# A minibinder against the helical face of ATP synthase subunit delta

The target was subunit delta of ATP synthase from Betaproteobacteria, or possibly one domain of it.

Target sequence: MAELTTVARPYGEAVFRAAVEAGSVAAFGDALFVLGATADDPQAAALLGNPKVTVTEKVAVLSAPAGALAMPVANLLTMLIESGKASLLPFIAEHFAKLQREHEGVVKATITSAMVLSDADKVGLVEALGRKYGKRVEAVVVVDAELIGGARVQIGDDVIHASVRDTLDQMKQALTA

Starting minibinder, 73 residues: PSPAERFRMAREEVRRKLAKYKKVFAGDPETLSELLGLEAEWLAVPEGDMPVLLEVDSKIEALYLYFMMTKAQ

Structure prediction before any mutation:
């Protein structure tokens, strides 16, 4: 796992540079996500390992779920298949998605709460975090019954704690200060 | 093949790839300079260290991929 992630990283960076130059980061990301998911499928993996299937046939089958591929993505797919490295596709796609989030200025936040948050409370926290950090925030809520009171937000290297019952109001006030 | 033989075969394959890419990048001094830096990394790979060899190989392949996507057109 970690070794494959390391080997895949330069490929993800190369195709990301090409995507930025083409002004097509979102489209490349969508295509790579589908290719990565397809390469993880057991039937696709069996096809990739079959010596009776040509490179052209492997490319056509793996690319079909993604539809027409921009030339740089198609070139990447073909190179990986020719070298027997198609198993890197999920790791390349993951690294590309990471670069895309960084490029778009999106940060992930994990909201851990002792109790279920309403949709309105989640939206309010996300908006307050976005104002404080100057970035678009994507949040995941995790309910942890062992959390003693309140809520915890992890965003980047920061951790924000709040007290029970008035947690969201106190967090919103702390974030606006 | 033994682990030592697999390493030597992989190292030789990288050597041939470097020689080929030097010709491909000959008209682009910036890319050629990057390749020569990667060649220095390749020369420094300890004997039998397959993980480091594979990491350097992936950097060489990625440089070629980027060149083909952006400069060979």
């Amino acid at each position: 796992m970690a070794e494959l992630t390391t080997v895949a990283r330069p490929y993800g960076e190369a195709v990301f540079r090409a995507a930025v130059e083409a002004g097509s980061v979102a489209a490349f990301g969508d295509a790579l996500f589908v290719l990565g998911a397809t390469a993880d499928d057991p039937q696709a993996a069996a096809l990739l390992g079959n010596p009776k299937v040509t490179v052209t046939e492997k490319v056509a089958v793996l690319s079909a779920p993604a539809g027409a591929l921009a030339m740089p993505v198609a070139n990447l797919l073909t190179m990986l298949i020719e070298s027997g490295k198609a198993s890197l596709l999920p790791f390349i796609a993951e690294h590309f998605a990471k670069l895309q989030r960084e490029h778009e200025g999106v940060v992930k936040a994990t909201i851990t709460s002792a109790m279920v948050l309403s949709d309105a409370d989640k939206v309010g926290l996300v908006e307050a975090l976005g104002r404080k950090y100057g970035k678009r925030v994507e949040a995941v809520v995790v309910v942890d019954a062992e959390l003693i009171g309140g809520a915890r937000v992890q965003i980047g290297d920061d951790v924000i704690h709040a007290s029970v019952r008035d947690t969201l109001d106190q967090m919103k006030q702390a974030l606006t200060a | 093949p033994s682990p030592a033989e697999r390493f030597r075969m992989a190292r030789e394959e990288v050597r041939r790839k470097l020689a080929k890419y030097k010709k491909v990048f000959a008209g682009d001094p910036e890319t050629l300079s990057e390749l020569l830096g990667l060649e220095a990394e390749w020369l420094a790979v300890p004997e039998g260290d397959m993980p480091v060899l594979l990491e350097v190989d992936s950097k060489i392949e990625a440089l070629y991929l980027y060149f083909m996507m952006t400069k060979a057109q």

The site spanned two helical stretches of the target, Arg9 to Glu21 and Met71 to Met79. All structures and binding effects described here came from computation, not experiment.

The starting binder lay against this site with its third helix, which held every changed position from 55 to 70. Each trial altered the incumbent, the best design up to that point. Changed residues always belonged to the binder, and the partners they touched to the target.

## Along the third helix

Trial 1 made the changes Leu36Glu/Ala62Leu. Leu36, in the second helix, had no lasting target contact, while Ala62 rested on target Pro10. Predicted binding was improved, and this became the incumbent. Leu62 lay against Glu13 and Ala14 in a shifted pose, in which binder Leu65 gained Pro10 and Tyr11 and binder Tyr66 gained Ala18, while links to target Thr6, Val7 and Lys85 were lost. Glu36 stayed off the interface, but neither change was tested alone.

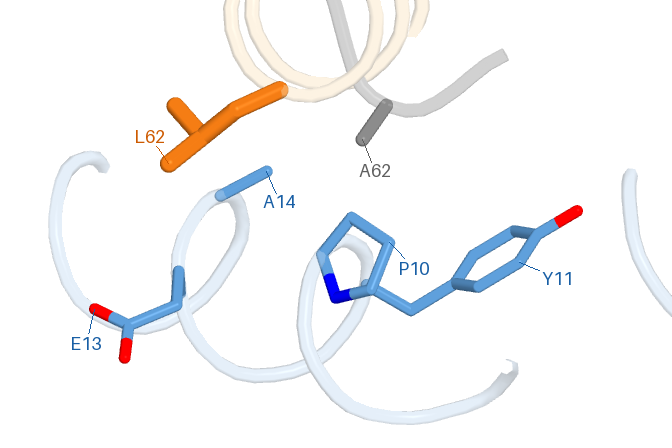
Ala62Leu near target Pro10, Glu13 and Ala14, with the old side chain gray, the new one orange and target residues blue. Dashes in these pictures mark polar contacts in a single prediction; a bond that most other predictions lack is treated as absent in the text.

Trial 2 paired Gly37Glu/Met69Ile. Gly37, in the second helix, had no steady partner. Met69 sat among target Tyr11, Ala14, Val15, Pro72 and Leu76, with a backbone hydrogen bond to Asn75. Predicted binding was essentially unchanged, so the incumbent stayed. Glu37 found no partner, and Ile69 kept Ala14, Val15, Leu76 and the hydrogen bond, suggesting that another aliphatic side chain could serve in this hydrophobic patch.

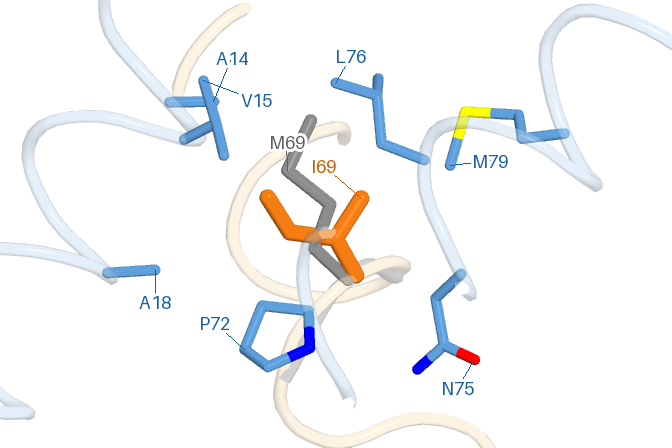
Met69Ile among target Ala14, Val15, Pro72, Asn75 and Leu76.

In trial 3, Leu62His/Leu63Ile replaced one leucine lying on target Glu13 and Ala14 and another that grazed Arg17. The variant came out behind in the prediction. His62 kept both neighbours, but Ile63 had none, and binder Glu34 lost its salt bridge to Arg17 as binder Thr70 left Pro72. Those losses, or a polar ring beside the methyl group of Ala14, may have been the cost.

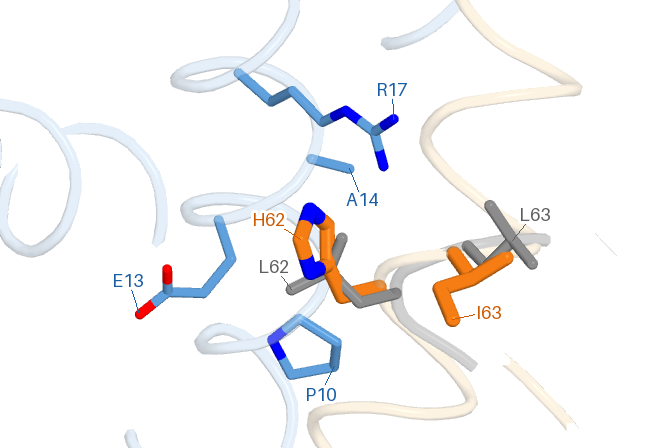
Leu62His/Leu63Ile beside target Glu13, Ala14 and Arg17.

Trial 4 combined Glu34Gln/Leu62Met/Thr70Tyr. Glu34 had reached from the second helix to target Arg17, Leu62 had covered Glu13 and Ala14, and Thr70 had touched Pro72. The set was expected to reduce affinity sharply. Met62 held the same partners and Tyr70 added Ala18 and Met71, but neutral Gln34 only brushed Arg17. The extra packing apparently could not repay the lost charge pair, or the ring was itself too bulky.

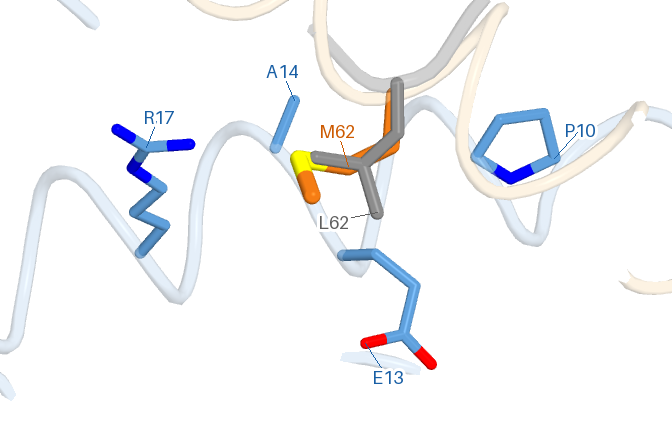
Leu62Met with target Pro10, Glu13, Ala14 and Arg17.

## The middle of the helical face

Trial 5 introduced Leu65Met/Tyr66Glu. Leu65 had nestled against target Pro10 and Tyr11, while Tyr66 lay across Arg17, Ala18 and Glu21 and hydrogen-bonded to that glutamate. Predicted binding was greatly reduced. No reliable pose emerged, so there were no contacts to read. Trading a broad ring for a negative charge near Glu21 was a plausible cause, though the methionine may have contributed.

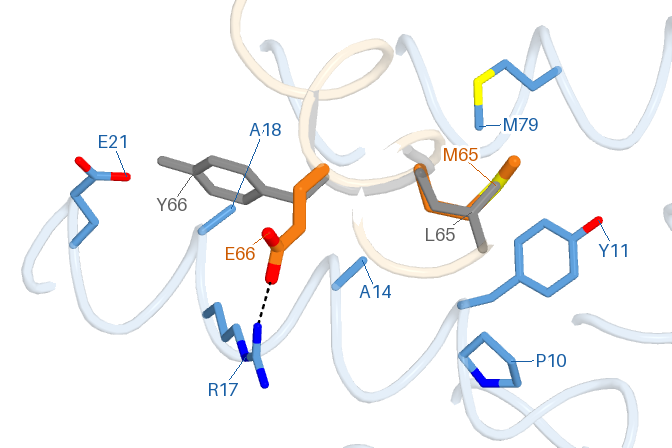
Leu65Met/Tyr66Glu with target Pro10, Tyr11, Arg17 and Glu21.

Trial 6 tested Leu62His/Tyr66Phe/Met68Phe, at positions that had touched target Glu13 and Ala14, the Arg17 to Glu21 surface, and Met79, respectively. It finished behind the incumbent in the prediction. His62 retained its partners, and Phe66 still lay against the helix but lacked the hydroxyl to bond with Glu21. Phe68 merely skimmed Asn75 and Met79. Both the missing bond and the looser packing may have mattered.

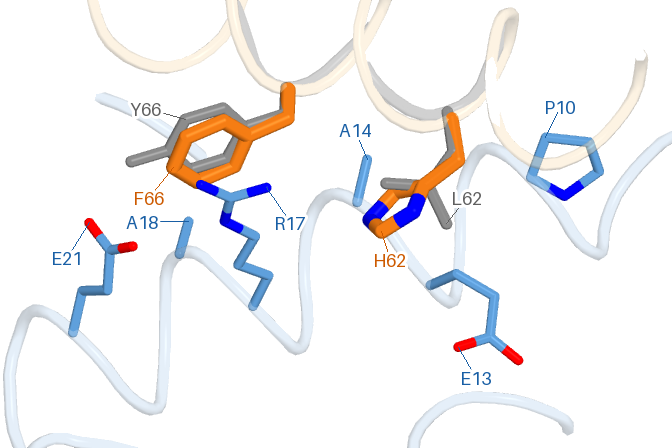
Tyr66Phe and Leu62His against target Glu13, Ala14, Arg17 and Glu21.

Leu62Asn/Thr70Ile, in trial 7, altered the leucine over target Glu13 and Ala14 and the threonine on Pro72. The pair was expected to reduce affinity. Asn62 touched only Glu13, and although Ile70 added Ala18, binder Met69 slipped off Pro72. Poorer nonpolar cover of the site was one possible reason.

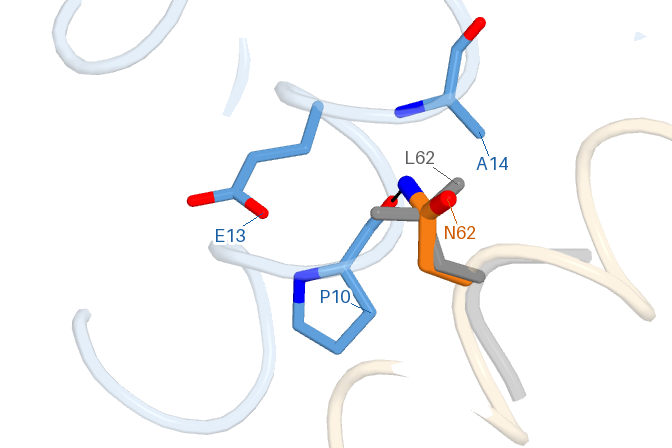
Leu62Asn next to target Pro10, Glu13 and Ala14.

Trial 8 brought in Arg11Tyr/Leu62Ala/Leu65Ile. Binder Arg11, in the first helix, had no steady contact; Leu62 lay on target Glu13 and Ala14, and Leu65 on target Pro10 and Tyr11. This design came out far ahead in the prediction and became the incumbent, with Glu36 carried along. Ile65 kept leucine's partners and added Ala14, Ala62 returned to Pro10, and binder Glu61 also settled on that proline. The binder's new Tyr11 stayed off the interface. A small residue at 62 may have let the branched isoleucine seat closely one turn away, but the credit belonged to the three changes together.

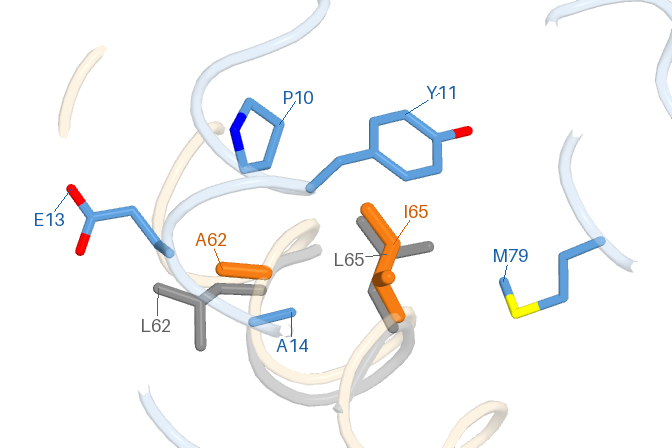
Leu65Ile and Leu62Ala facing target Pro10, Tyr11, Glu13 and Ala14.

## Around target Pro72 and Asn75

Trial 9 made Glu55Tyr/Thr70Trp at opposite ends of the contact surface, where Glu55 had grazed target Arg9 and Thr70 had rested on Pro72. Predicted binding fell steeply. Tyr55 made no lasting contact, while Trp70 touched Met71 and Pro72. These contacts did not explain so large a drop, although an aromatic residue at 70 had also featured in trial 4.

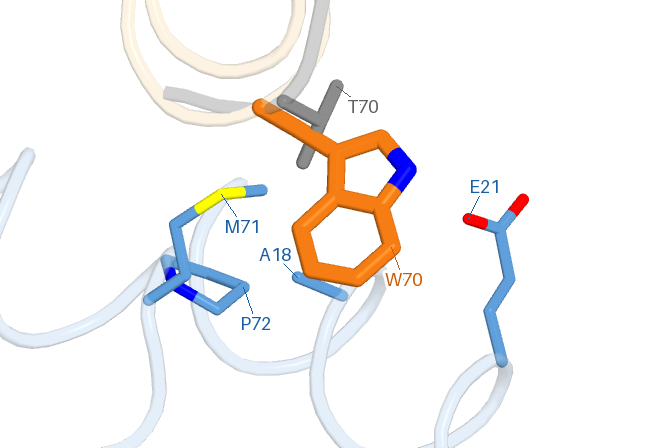
Thr70Trp near target Ala18, Glu21, Met71 and Pro72.

Trial 10 used Glu34Arg/Glu61Asn/Met69Asp. Glu34 had paired with target Arg17, Glu61 had touched Pro10, and Met69 had sat among Ala14, Val15, Pro72 and Leu76. The prediction put the variant far behind. Arg34 now faced a like charge, and Asp69 held only Pro72 and a hydrogen bond to Asn75. The pose moved, with Asn61 bonding to target Tyr11, while binder Ile65 and Tyr66 lost some packing. Repulsion and a carboxylate in a hydrophobic patch probably both hurt.

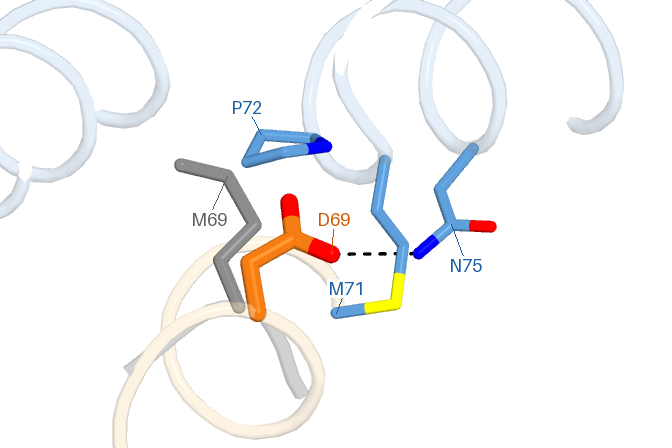
Met69Asp by target Met71, Pro72 and Asn75, with the old binder laid onto the new pose.

Ala62Ile/Tyr66Ala/Met69Glu followed in trial 11, changing the alanine on target Pro10, the tyrosine spanning Ala14 to Glu21, and the methionine by Val15 and Leu76. A large loss of affinity was expected. The binder could not be placed with confidence, perhaps because two large packing side chains had gone at once, one of them replaced by a charge.

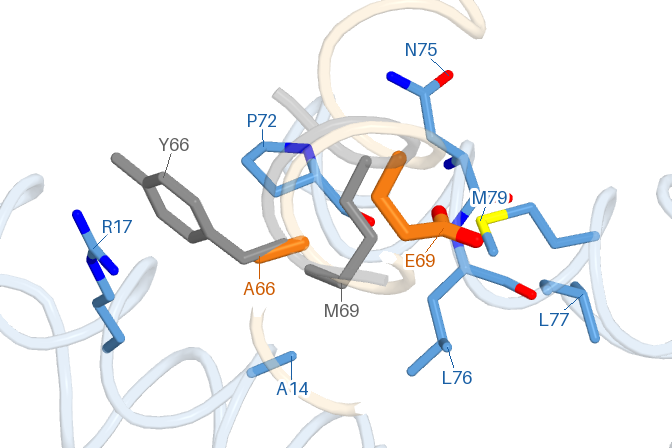
Met69Glu and Tyr66Ala near target Ala14, Arg17, Pro72 and Leu76, with the variant laid onto the earlier design's pose.

## From target Pro10 to Arg17

Trial 12 tried Glu61Asp/Leu63Gln, where Glu61 had leaned on target Pro10 and Leu63 had only just reached Arg17. Predicted binding was reduced. Asp61 still touched Pro10, and Gln63 gained a hydrogen bond to Arg17, so the contacts offered no clear explanation. Aspartate's low helix propensity may have played a part.

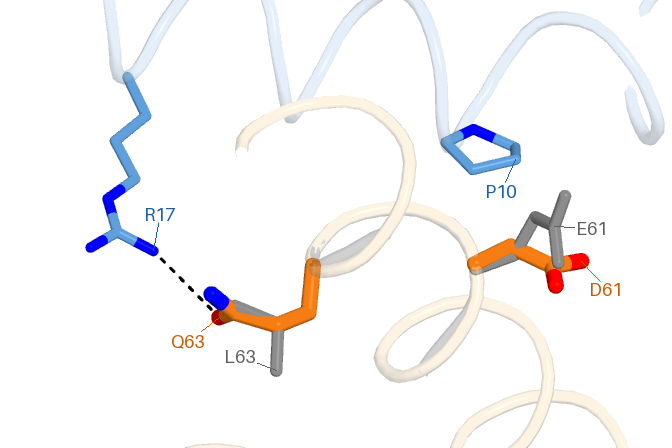
Glu61Asp/Leu63Gln with target Pro10 and Arg17.

In trial 13, Glu34Lys/Ala62Pro replaced the salt-bridge partner of target Arg17 and the alanine on Pro10. The result trailed the incumbent by a wide margin in the prediction. Lys34 formed a salt bridge with Glu21 but sat close to the positive Arg17. Pro62 touched Pro10 and Glu13, yet proline lacks a backbone amide hydrogen and may have strained the third helix.

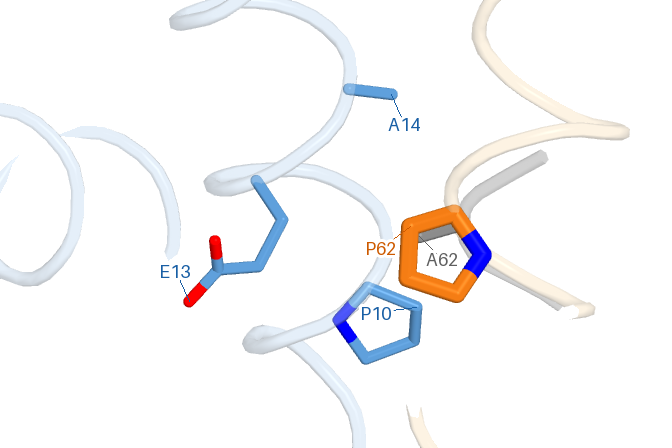
Ala62Pro beside target Pro10, Glu13 and Ala14.

Trial 14 made two aliphatic changes, Leu63Ile/Ile65Val. Leu63 had brushed target Arg17, and Ile65 had bridged target Pro10, Tyr11 and Ala14. They were expected to reduce affinity greatly. Ile63 still brushed Arg17, whereas the shorter Val65 no longer reached Pro10. This suggested a closely sized fit at 65, though a new β-branched residue at 63 could also have burdened the helix.

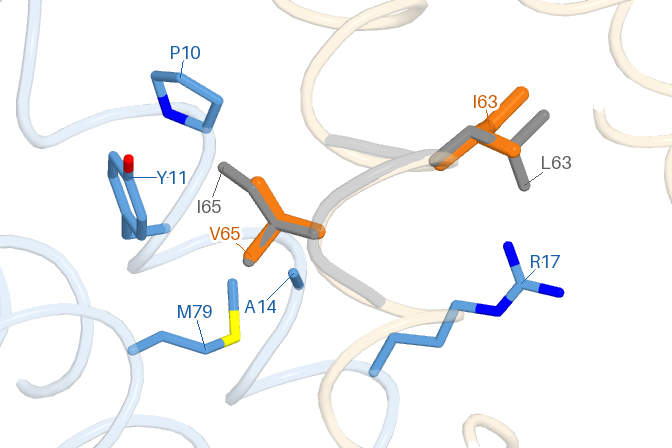
Ile65Val and Leu63Ile with target Pro10, Tyr11, Ala14 and Arg17.

## The binder's C-terminal end and its neighbours

Trial 15 introduced Met69Tyr/Gln73Thr. Met69 had occupied the patch around target Val15 and Leu76, and Gln73, in the terminal loop, had touched Met71. Predicted binding was much reduced. Tyr69 kept the backbone bond to Asn75 but lay on Met79 instead, and Thr73 had no steady partner. Binder Met68 and Thr70 also lost their contacts, as if the rigid ring had pushed the helix end away.

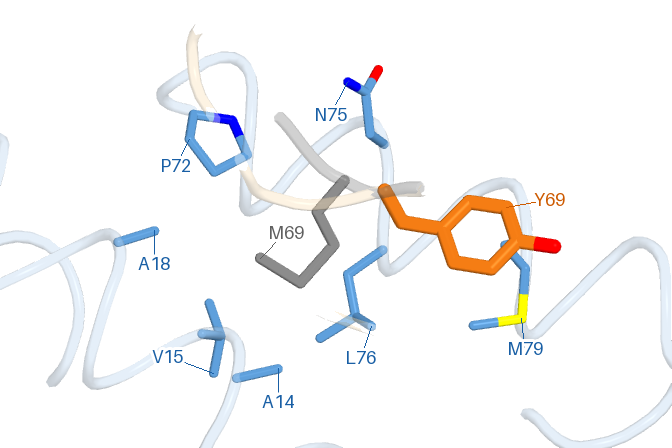
Met69Tyr among target Val15, Pro72, Asn75, Leu76 and Met79.

Trial 16 combined Glu34Val/Ile65Met/Gln73Phe. Glu34 had paired with target Arg17, Ile65 had covered target Pro10, Tyr11 and Ala14, and Gln73 had met Met71. The design came out far behind in the prediction. Val34 and Phe73 made no lasting contact, and Met65 kept only target Tyr11. The interface had thinned in three places, any of which could have contributed.

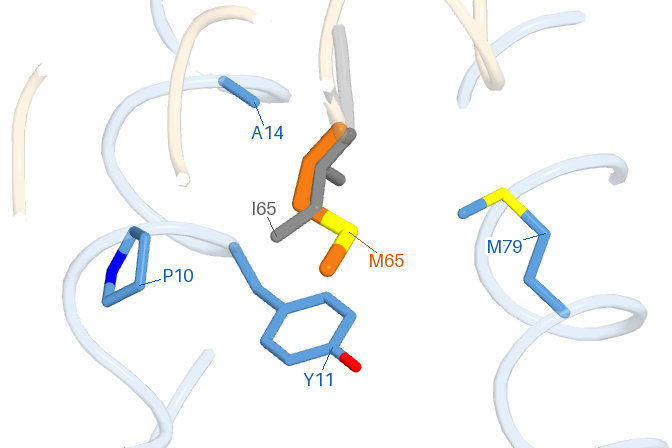
Ile65Met with target Pro10, Tyr11, Ala14 and Met79.

Glu61Thr/Met69Tyr, in trial 17, changed the glutamate on target Pro10 and the methionine amid Ala14, Val15, Pro72 and Leu76. Expected affinity dropped heavily. Thr61 stayed on Pro10, while Tyr69 met Asn75, Leu76 and Met79 but missed Ala14, Val15 and Pro72. Binder Met68 and Thr70 again lost their partners, strengthening the inference that tyrosine fitted poorly here.

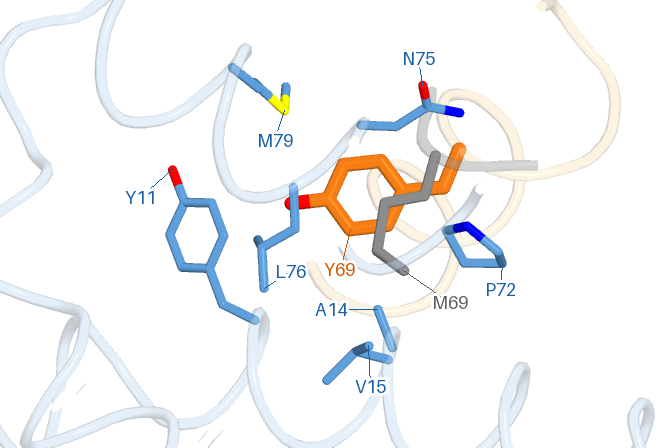
Met69Tyr near target Ala14, Val15, Asn75, Leu76 and Met79.

Trial 18 tested Ile65Asn/Tyr66Val/Thr70Phe, at residues that had covered the target from Pro10 to Ala14, from Ala14 to Glu21, and at Pro72. Predicted binding was severely reduced, and no trustworthy pose was found. A polar residue at 65, the missing ring at 66 and added bulk at 70 were all possible causes.

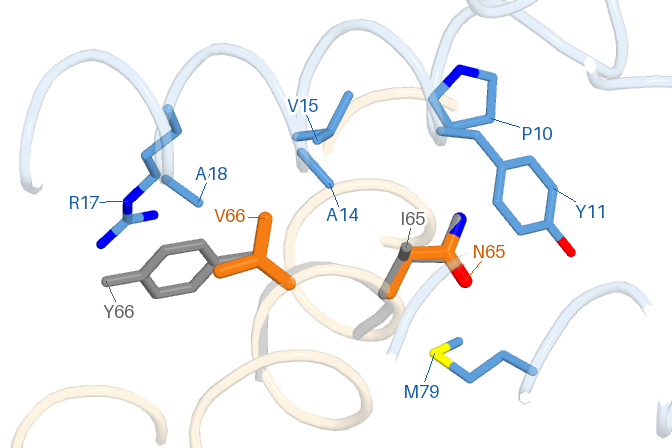
Tyr66Val and Ile65Asn near target Pro10, Tyr11, Ala14 and Arg17, with the variant laid onto the earlier design's pose.

## The interface as a whole

The best design was that of trial 8, which differed from the start by Arg11Tyr/Leu36Glu/Leu65Ile. It came out far ahead of the start in the prediction, with a confidently modelled interface.

Final sequence: PSPAERFRMAYEEVRRKLAKYKKVFAGDPETLSELEGLEAEWLAVPEGDMPVLLEVDSKIEALYIYFMMTKAQ

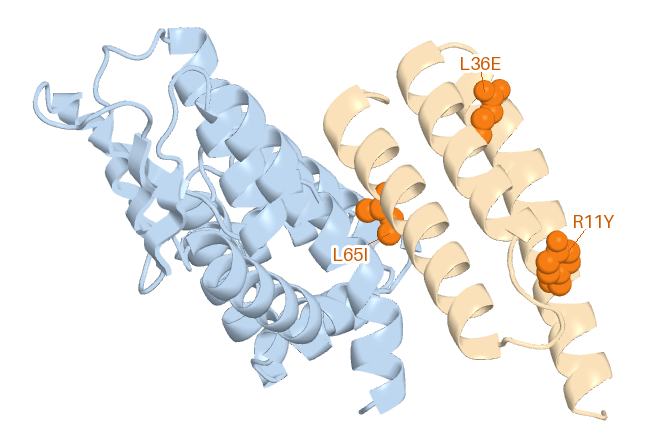
The final complex, with the target pale blue, the binder pale orange and the side chains that differ from the start as orange spheres.

The predictions favored an interface carried by binder positions 65, 66 and 69. They preferred isoleucine at 65 against target Pro10, Tyr11 and Ala14, alongside a small alanine at 62. Position 66 suited tyrosine, its ring over Arg17 and Ala18 and its hydroxyl available to Glu21. Position 69 suited methionine in the Val15 and Leu76 patch, with isoleucine tolerated in an earlier incumbent. Around this core, the favored design kept binder Glu34 opposite target Arg17, Glu61 on Pro10, Met68 on Met79, Thr70 on Pro72 and Gln73 on Met71.

Because changes always came in groups, the warnings remained inferences. The predictions disfavored designs with a neutral or positive residue at 34, proline or polar residues at 62, valine, methionine or asparagine at 65, no ring at 66, an acid or tyrosine at 69, or an aromatic residue at 70.